# Reading a nanobody interface on the repressor NrdR, edit by edit

An arginine in the middle of a helix gives this site its character. It sits beside a histidine and close to a greasy patch on a second helix, so a binder has to offer it something polar or charged while burying oily side chains next door. The target is the transcriptional repressor NrdR, here from the Cyanobacteriota/Melainabacteria group. The binder is a nanobody. Every judgement about binding below was computed from a modelled interface, and the structures are models too; nothing was measured.

Target: METVPITVVKRNGNREIFSRSKLLHGLNRACEKTGLDATRLESLVEELELKLQQRSGKEVSSAEIGEFVLRDLKQISEVAYIRFASVYRQFRGIDDFVSTLETLNTDQEQNHLATVR

Starting nanobody: QVQLQESGGGLVQPGGSLRLSCAASGSTSSIAIMGWYRQAPGKQREQVATILTFGRTNYADSVKGRFTISRDNAKNTVYLQMNSLKPEDTAVYYCNALYDEDDLNFEDSWGQGTQVTVSS

Predicted complex (target, then binder):
């Protein structure tokens, strides 16, 4: 099956070709010592690529990629999810990080919101 | 684009303590993870401790309770306090930084290494 290059639109508007190896590198480092092995992370990225290749347009935002990764990690390992969320969300601001934690917590009456003021 | 400078290694007796320092320079606002790795002769490099910008830490089982990683964000410096040192801790210790060069483009930077020798 032939693949078409996927364009990633960055937050600053720049466009780059999707790099599987760069995404995997960040995932492997963030998920170090979490119990996930490299083959599980490779499968996650392969699933992402397959979904992107099925879209009519071959463009995706970096935010869509990050949210896909976070959603899948949430199902696999809470520890890996939190570590990658910290790495990925760090440069998007504290409000994004708090919002990500709230999305993880289905019982959201807790004091997490009060700690970020 | 991130440069790392280690210090604090040396020779110490078993049971002793050392404190390693790693100062980062360059594009330091893009650093997501800093940490310490070590390599003994004939062995593969192994993670010792890592710390995220928000302070969450991770340790190798062999050093838990004896080593403490900490971070001074104002100085872009990470420390490894090493207590109750054992001969098995003898290795070259490397500082590492994982940084995001451009929105999900992760890169590594490594220090030159500092020797820690624990012997009687």
């Amino acid at each position: 099956m032939e693949t078409v290059p996927i364009t990633v639109v960055k937050r600053n508007g720049n466009r780059e070709i999707f790099s599987r190896s760069k995404l995997l590198h960040g995932l492997n480092r963030a998920c170090e010592k979490t119990g996930l092995d490299a083959t599980r992370l490779e499968s996650l990225v392969e699933e992402l690529e397959l979904k992107l290749q099925q879209r009519s347009g071959k463009e995706v935002s970096s935010a869509e990629i990050g949210e896909f990764v976070l959603r899948d990690l949430k199902q696999i390992s809470e520890v890996a999810y939190i570590r990658f969320a910290s790495v990925y969300r760090q440069f998007r601001g504290i409000d994004d990080f708090v919002s990500t934690l709230e999305t993880l917590n289905t019982d959201q009456e807790q004091n997490h919101l009060a700690t970020v003021r | 684009q991130v440069q790392l400078q280690e210090s604090g290694g040396g020779l110490v007796q078993p049971g002793g303590s050392l404190r390693l320092s790693c100062a980062a320079s360059g594009s330091t606002s893009s650093i997501a993870i800093m940490g310490w790795y070590r390599q003994a002769p004939g062995k593969q490099r192994e993670q010792v401790a890592t710390i995220l910008t928000f302070g969450r830490t991770n340790y190798a089982d062999s050093v838990k309770g004896r080593f403490t990683i900490s971070r001074d964000n104002a100085k872009n410096t990470v420390y490894l306090q090493m207590n109750s040192l054992k001969p098995e801790d003898t290795a070259v210790y490397y500082c590492n930084a994982l940084y995001d060069e451009d929105d999900l483009n992760f890169e590594d930077s490594w220090g030159q290494g500092t020797q820690v020798t624990v012997s009687s």

Residues are numbered sequentially along each chain. The arginine is the target's Arg29. In the starting model, the binder's third loop (CDR3) did most of the work around it: Asp108 formed a salt bridge with Arg29 and a hydrogen bond with His25, while Phe106 packed on the target's Gly26 and Val87. Further along CDR3, Asp102 and Asp103 met the target's Lys10. CDR1 added Ala32 and Ile33 against Val87, and CDR2 reached the target's Arg83 and Phe97.

Each step below was tried on the best design so far, called the baseline.

## Step 1: Arg56→Ser

This edit in the binder's CDR2 was predicted to boost binding, and it became the new baseline. Arg56 had packed on the target's Ile82. Ser56 instead formed a hydrogen bond with the target's Arg83. A likely reason is that a small, neutral, polar side chain suits Arg83 better than another positive charge nearby. Elsewhere, the binder's Ile33 gained packing on Arg29, while Gln47 lost its packing on Lys33.

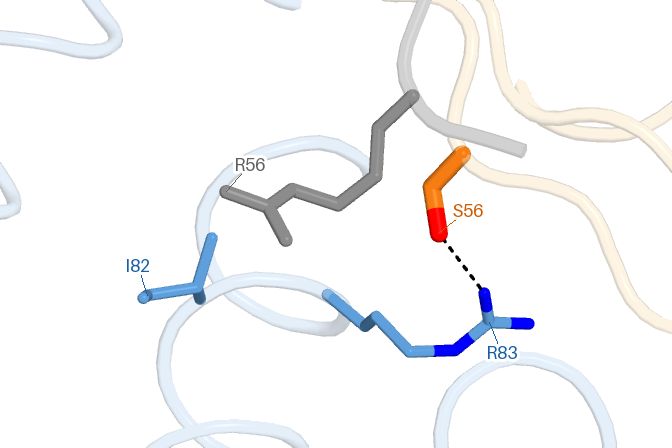
Close-up of Arg56→Ser near the target's Ile82 and Arg83, with the old side chain in gray, the new one in orange and the target's residues in blue. Dashes in these pictures mark polar contacts in a single prediction; the text goes by what most predictions agree on, which may be fewer bonds.

## Step 2: Asn58→His/Asp108→Met

Together these edits were predicted to bind far worse than the baseline, which stayed as it was. In CDR2, the side chain of Asn58 had bonded to the backbone of the target's Glu32 and packed on Lys33. In CDR3, Asp108 had held His25 and Arg29. The model found no dependable placement for the double variant, so there are no new contacts to read. Met108 has no charge to offer Arg29, which may have contributed, but the edits were not separated.

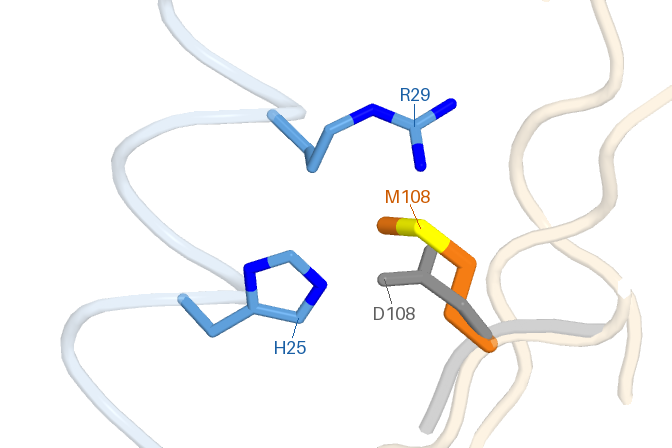
Close-up of Asp108→Met beside the target's His25 and Arg29, with the variant laid onto the earlier design's pose.

## Step 3: Leu52→Phe/Asn58→Asp

This CDR2 pair was predicted to bind about as well as the baseline, and it was not carried forward. Leu52 had packed on the target's Arg83; Phe52 kept that contact and also reached Ala30 and Val87. Asp58 lost Asn58's hydrogen bond to the backbone of Glu32, kept the packing on Lys33 and gained a salt bridge with Arg83. Perhaps the gains and the loss roughly cancelled.

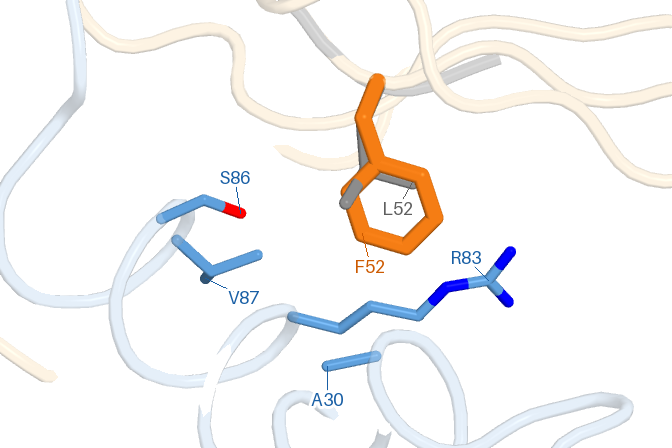
Close-up of Leu52→Phe with the target's Ala30, Arg83, Ser86 and Val87.

## Step 4: Ser56→Tyr/Leu98→Ile

The pair was predicted to diminish binding greatly, so the baseline did not change. Tyr56 gave up the hydrogen bond to the target's Arg83 and packed on Ile82 and Phe97. In CDR3, Ile98 kept Leu98's packing on Arg29 and added Val87. The whole pose shifted, though: the binder's Ile33 lost Arg29, and Asn58 lost both Glu32 and Lys33. New contacts from Tyr37, Gln47 and Thr50 did not make up for this. Tyrosine's bulk may have forced the shift, but either edit could be involved.

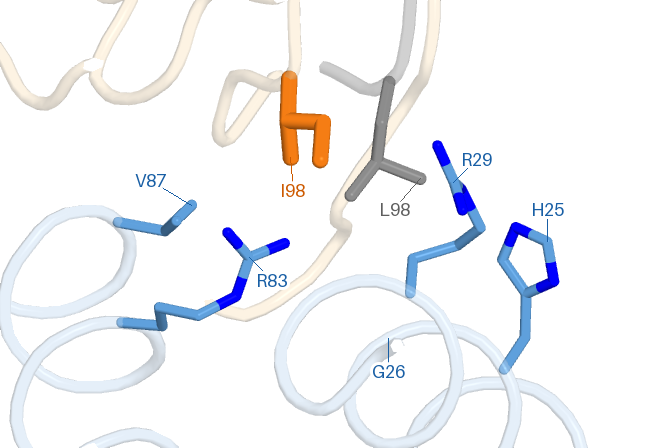
Close-up of Leu98→Ile with the target's His25, Gly26, Arg29, Arg83 and Val87.

## Step 5: Asp100→Glu/Asp103→Asn

These two CDR3 edits were predicted to bind better than the baseline, and both were carried forward. Residue 100 made only a glancing contact before and after, first with the target's Gln90 and then with Phe91. Asp103 had bonded to Lys10, Arg11 and Ser62; Asn103 turned to Glu16, with a hydrogen bond and packing. The binder's neighbors took over the vacated roles. Asp102's side chain now bonded to Ser62 and the backbone of Arg11, and Glu101's backbone bonded to Lys10. Asparagine probably suits Glu16 because it is polar without being negative, though the pair was never split.

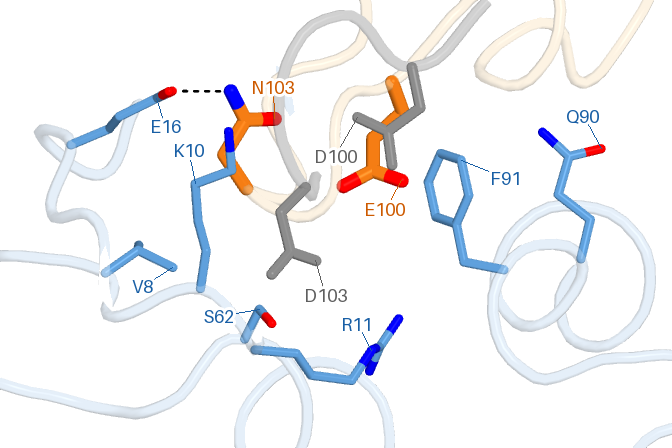
Close-up of Asp103→Asn and Asp100→Glu with the target's Val8, Lys10, Arg11, Glu16, Ser62, Gln90 and Phe91.

## Step 6: Ile31→Phe/Asp102→Phe

Binding was predicted to be far worse with this pair, and the baseline stood. Ile31, in CDR1, had only grazed the target's Gln90. Asp102 had much more to lose: packing on Lys10 and Arg11, a salt bridge with Arg11, and hydrogen bonds to Ser62 and the backbone of Arg11. The variant had no reliable modelled pose. Phenylalanine cannot replace those polar and charged contacts, a plausible part of the explanation.

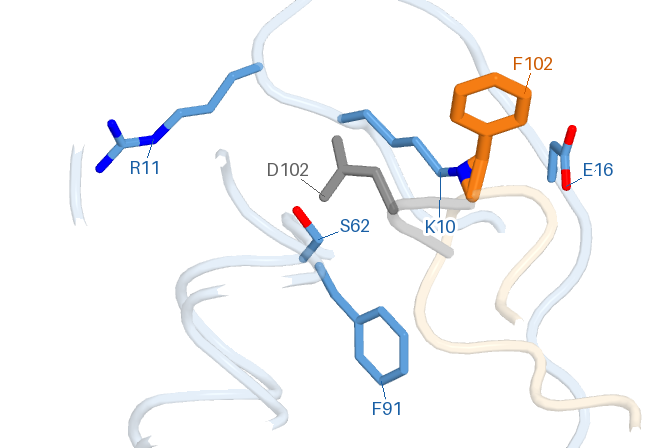
Close-up of Asp102→Phe with the target's Lys10, Arg11, Glu16, Ser62 and Phe91.

## Step 7: Ser56→Glu/Asp102→Tyr

This combination, too, was predicted to diminish binding by a large margin, and neither edit was kept. Glu56 gained a salt bridge with the target's Arg83, along with packing. Tyr102 still packed on Arg11 and found Gln90, but lost the salt bridge with Arg11 and the contacts with Lys10 and Ser62. The binder's Leu52 also came away from Val87. The loss of negative charge at position 102 may have outweighed the new salt bridge.

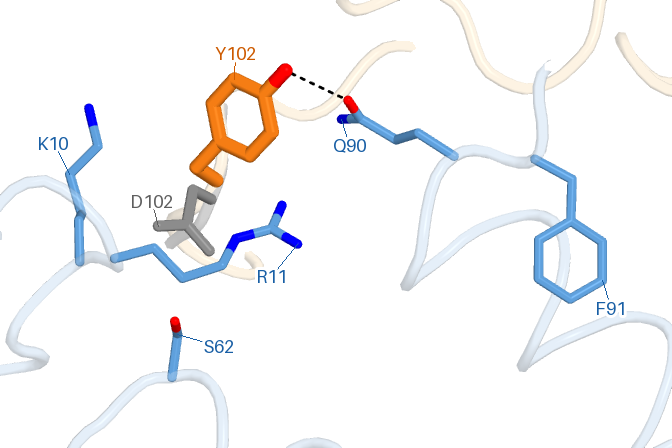
Close-up of Asp102→Tyr with the target's Lys10, Arg11, Ser62, Gln90 and Phe91.

## Step 8: Ser56→Arg

Putting arginine back at position 56, with no other edit, was predicted to bind far worse than the baseline, so Ser56 remained. The hydrogen bond to the target's Arg83 disappeared, and Arg56 packed on Val116 in a shifted pose. The binder's Ile33 lost Arg29, while Asn58 and the backbone of Tyr59 both lost Lys33. As in step 1, a long positive side chain appears to be a poor match for the surroundings of Arg83.

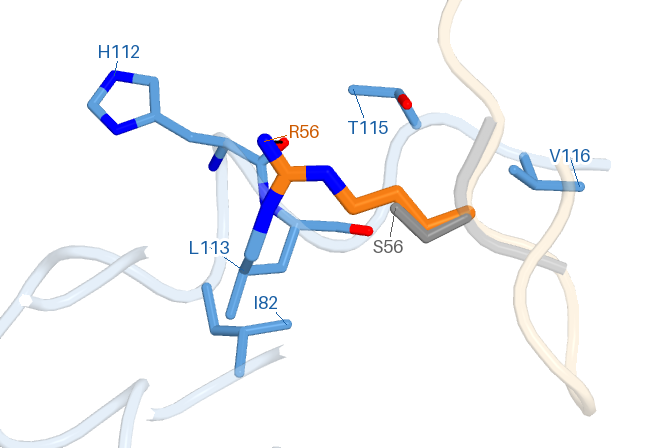
Close-up of Ser56→Arg with the target's Ile82, His112, Leu113, Thr115 and Val116, the old binder laid onto the new pose.

## Step 9: Ser29→Pro/Ser56→Tyr

The model again predicted a large drop in binding, and the baseline held. Ser29, in CDR1, had lightly touched the target's Gln90 and Phe91; Pro29 touched only Gln90. Tyr56 lost the hydrogen bond to Arg83 and merely brushed Val79. The binder's Ile33, Leu52 and Asn58 lost packing on Arg29, Val87 and Lys33 respectively, while Tyr37 and Gln47 gained contacts with Glu32 and Lys33. Tyrosine may simply be too large at position 56, but Pro29 could also have played a part.

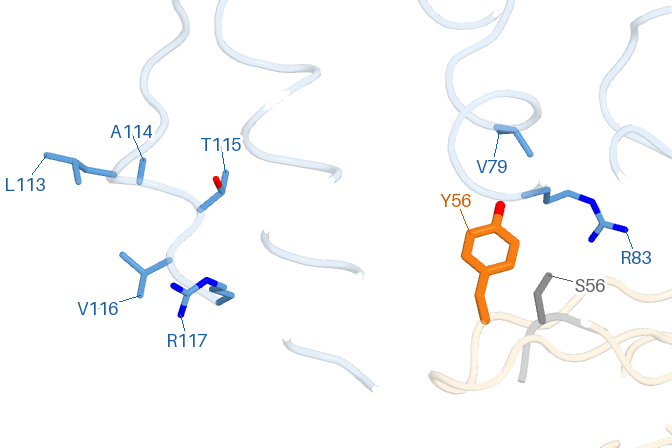
Close-up of Ser56→Tyr with the target's Val79, Arg83, Leu113, Ala114, Thr115, Val116 and Arg117.

## Step 10: Leu104→Tyr/Asp108→Arg

These CDR3 edits were predicted to bind far worse, leaving the baseline in place. Leu104 had packed among the target's Leu23, Ile65 and Tyr88, and Asp108 had paired with His25 and Arg29. No trustworthy pose emerged for the variant. Arg108 would bring positive charge towards Arg29, a likely source of repulsion, but the effect of Tyr104 cannot be separated from it.

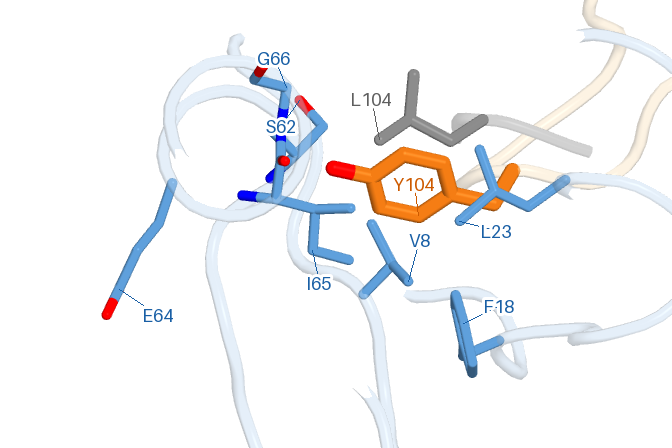
Close-up of Leu104→Tyr with the target's Val8, Phe18, Leu23, Ser62, Glu64, Ile65 and Gly66, the variant laid onto the earlier design's pose.

## Step 11: Ala32→Val/Asp102→Asn

A severe loss of binding was predicted here, and neither edit was adopted. Ala32, in CDR1, had packed on the target's Val87, while Asp102 had held Arg11, Lys10 and Ser62. The variant could not be placed with confidence. Asn102 is close to aspartate in size but has no charge, so losing the salt bridge with Arg11 may have mattered; Val32 remains a possible contributor.

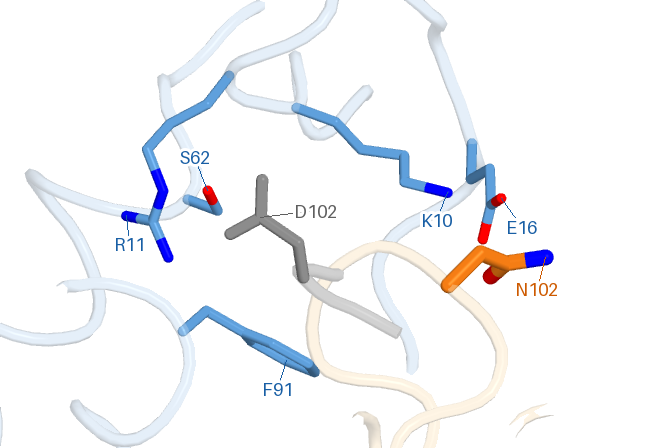
Close-up of Asp102→Asn with the target's Lys10, Arg11, Glu16, Ser62 and Phe91, the variant laid onto the earlier design's pose.

## Step 12: Leu98→Phe/Asp102→Arg

With this CDR3 pair, the nanobody was predicted to bind far worse than the baseline, which was retained. Leu98 had packed on the target's Arg29, and Asp102 had paired with Arg11. The variant's pose was left unresolved. Arg102 would set positive charge against Lys10 and Arg11, probably an unfavorable swap, although Phe98 was not tested alone.

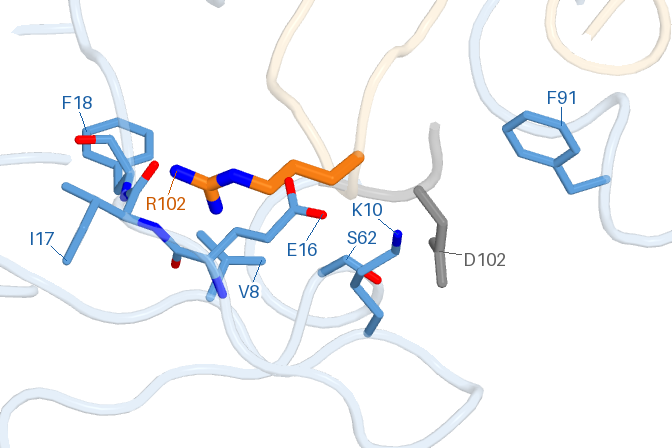
Close-up of Asp102→Arg with the target's Val8, Lys10, Glu16, Ile17, Phe18, Ser62 and Phe91, the variant laid onto the earlier design's pose.

## Step 13: Ser29→Asn/Asp108→Ser

This pair was predicted to diminish binding strongly, and the baseline was unchanged. Ser29 had made only light contact with the target's Gln90 and Phe91, whereas Asp108 had bonded to His25 and formed a salt bridge with Arg29. The model did not settle on a pose. Ser108 is polar but uncharged, so it could not restore that salt bridge, which may account for some of the loss.

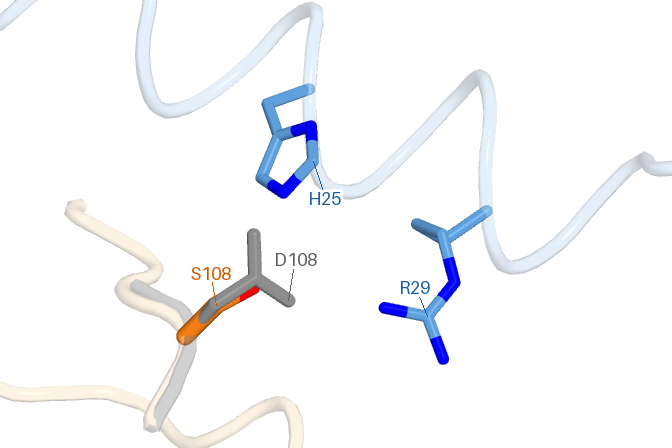
Close-up of Asp108→Ser with the target's His25 and Arg29, the variant laid onto the earlier design's pose.

## Step 14: Gly55→Ser

This CDR2 edit was predicted to leave binding essentially unchanged, and it was not carried forward. Neither Gly55 nor Ser55 held a steady contact with the target, which fits the flat result.

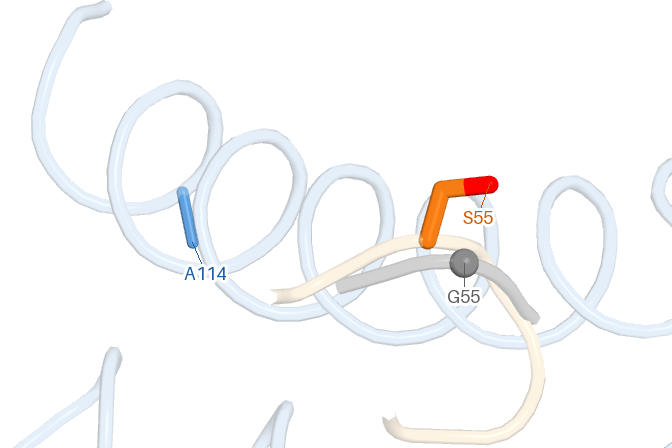
Close-up of Gly55→Ser near the target's Ala114.

## Step 15: Glu100→Tyr/Asp102→Glu

Despite some attractive new contacts, these CDR3 edits were predicted to bind far worse, and the baseline stayed put. Tyr100 bonded to the target's Gln90 and the backbone of Tyr88. Glu102 kept the salt bridge with Arg11, and its backbone now bonded to Ser62. However, the binder's Glu101 lost its backbone bond to Lys10 and came near Glu16, where like charges may repel. Asn105 also lost its bond to the backbone of Ile17. These changes hardly explain so large a drop.

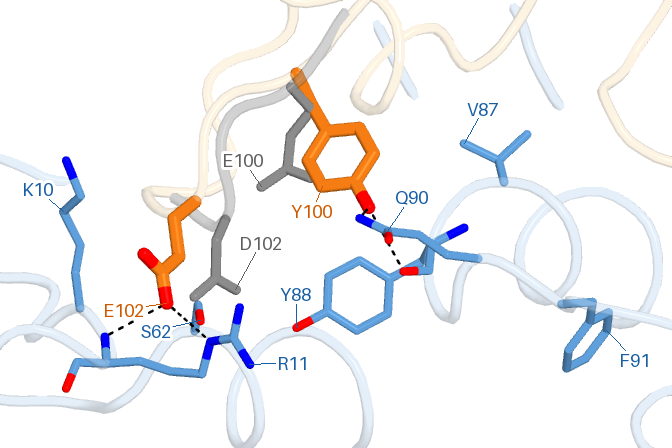
Close-up of Asp102→Glu and Glu100→Tyr with the target's Lys10, Arg11, Ser62, Val87, Tyr88, Gln90 and Phe91.

## Step 16: Ser29→His/Phe106→Trp

The last pair was predicted to diminish binding greatly, and it was not kept. His29 held no steady contact. Trp106 still packed on the target's Gly26, Phe84 and Val87, but lost Leu23 and the backbone-to-backbone hydrogen bond with Lys22. Farther off, the binder's Tyr59 and Glu101 lost backbone bonds to Lys33 and Lys10. Tryptophan's extra size may have disturbed a close fit, though His29 changed at the same time.

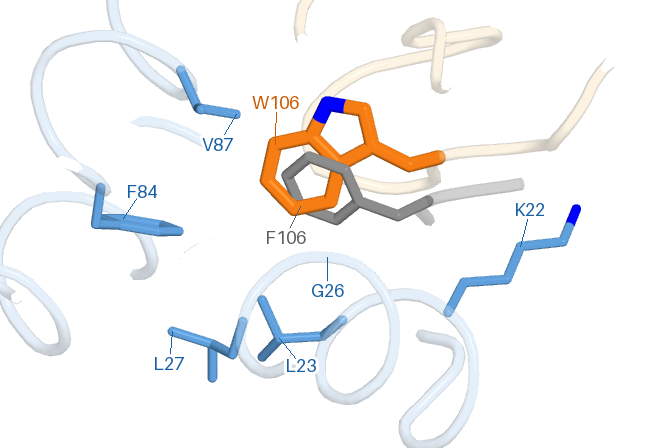
Close-up of Phe106→Trp with the target's Lys22, Leu23, Gly26, Leu27, Phe84 and Val87.

## The best design overall

The best design was the one reached at step 5, carrying Arg56→Ser, Asp100→Glu and Asp103→Asn. It was predicted to bind far better than the starting nanobody.

Final nanobody: QVQLQESGGGLVQPGGSLRLSCAASGSTSSIAIMGWYRQAPGKQREQVATILTFGSTNYADSVKGRFTISRDNAKNTVYLQMNSLKPEDTAVYYCNALYEEDNLNFEDSWGQGTQVTVSS

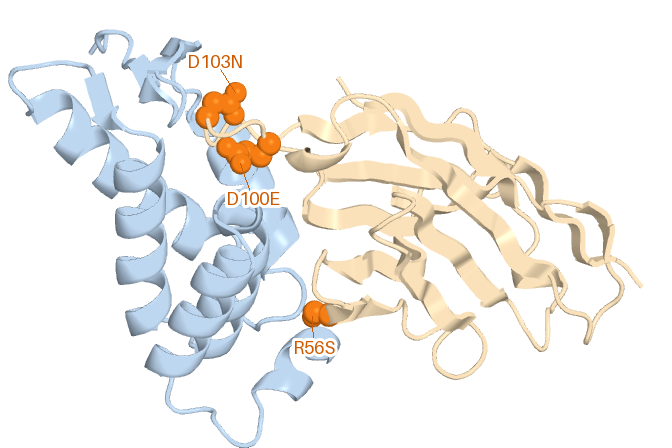
The whole final complex, with the target in pale blue, the binder in pale orange and the side chains that differ from the start shown as orange spheres.

## What this target wants from a binder

The predictions favor a CDR3 that alternates charge and grease. At position 108, aspartate answers the target's Arg29 and His25; methionine, arginine and serine all came with large predicted losses, each alongside another edit. At position 102, aspartate serves Arg11, Lys10 and Ser62. Every replacement tried there fared far worse, even glutamate, which kept the charge, but always in company. At position 103, a neutral polar asparagine appears to suit Glu16.

Between these polar anchors, the modelled interface relies on Leu104 against the target's Leu23, Ile65 and Tyr88, and on Phe106 against Leu23, Gly26, Phe84 and Val87. Larger aromatics at either position coincided with large losses, so keeping the original side chains looks prudent.

In CDR2, position 56 gives the clearest lesson, because arginine and serine were compared there twice without other edits. The predictions favor small, polar serine beside Arg83 and disfavor arginine. Tyrosine and glutamate also fared badly, though never alone. Position 52 seems to accept leucine or phenylalanine, and position 55 glycine or serine, with little predicted effect.

What to avoid, then, is positive charge facing Arg29, Arg83 or the Lys10–Arg11 pair, and extra bulk where the fit already looks close. A new contact is not enough by itself: several variants gained one and were still predicted to bind far worse.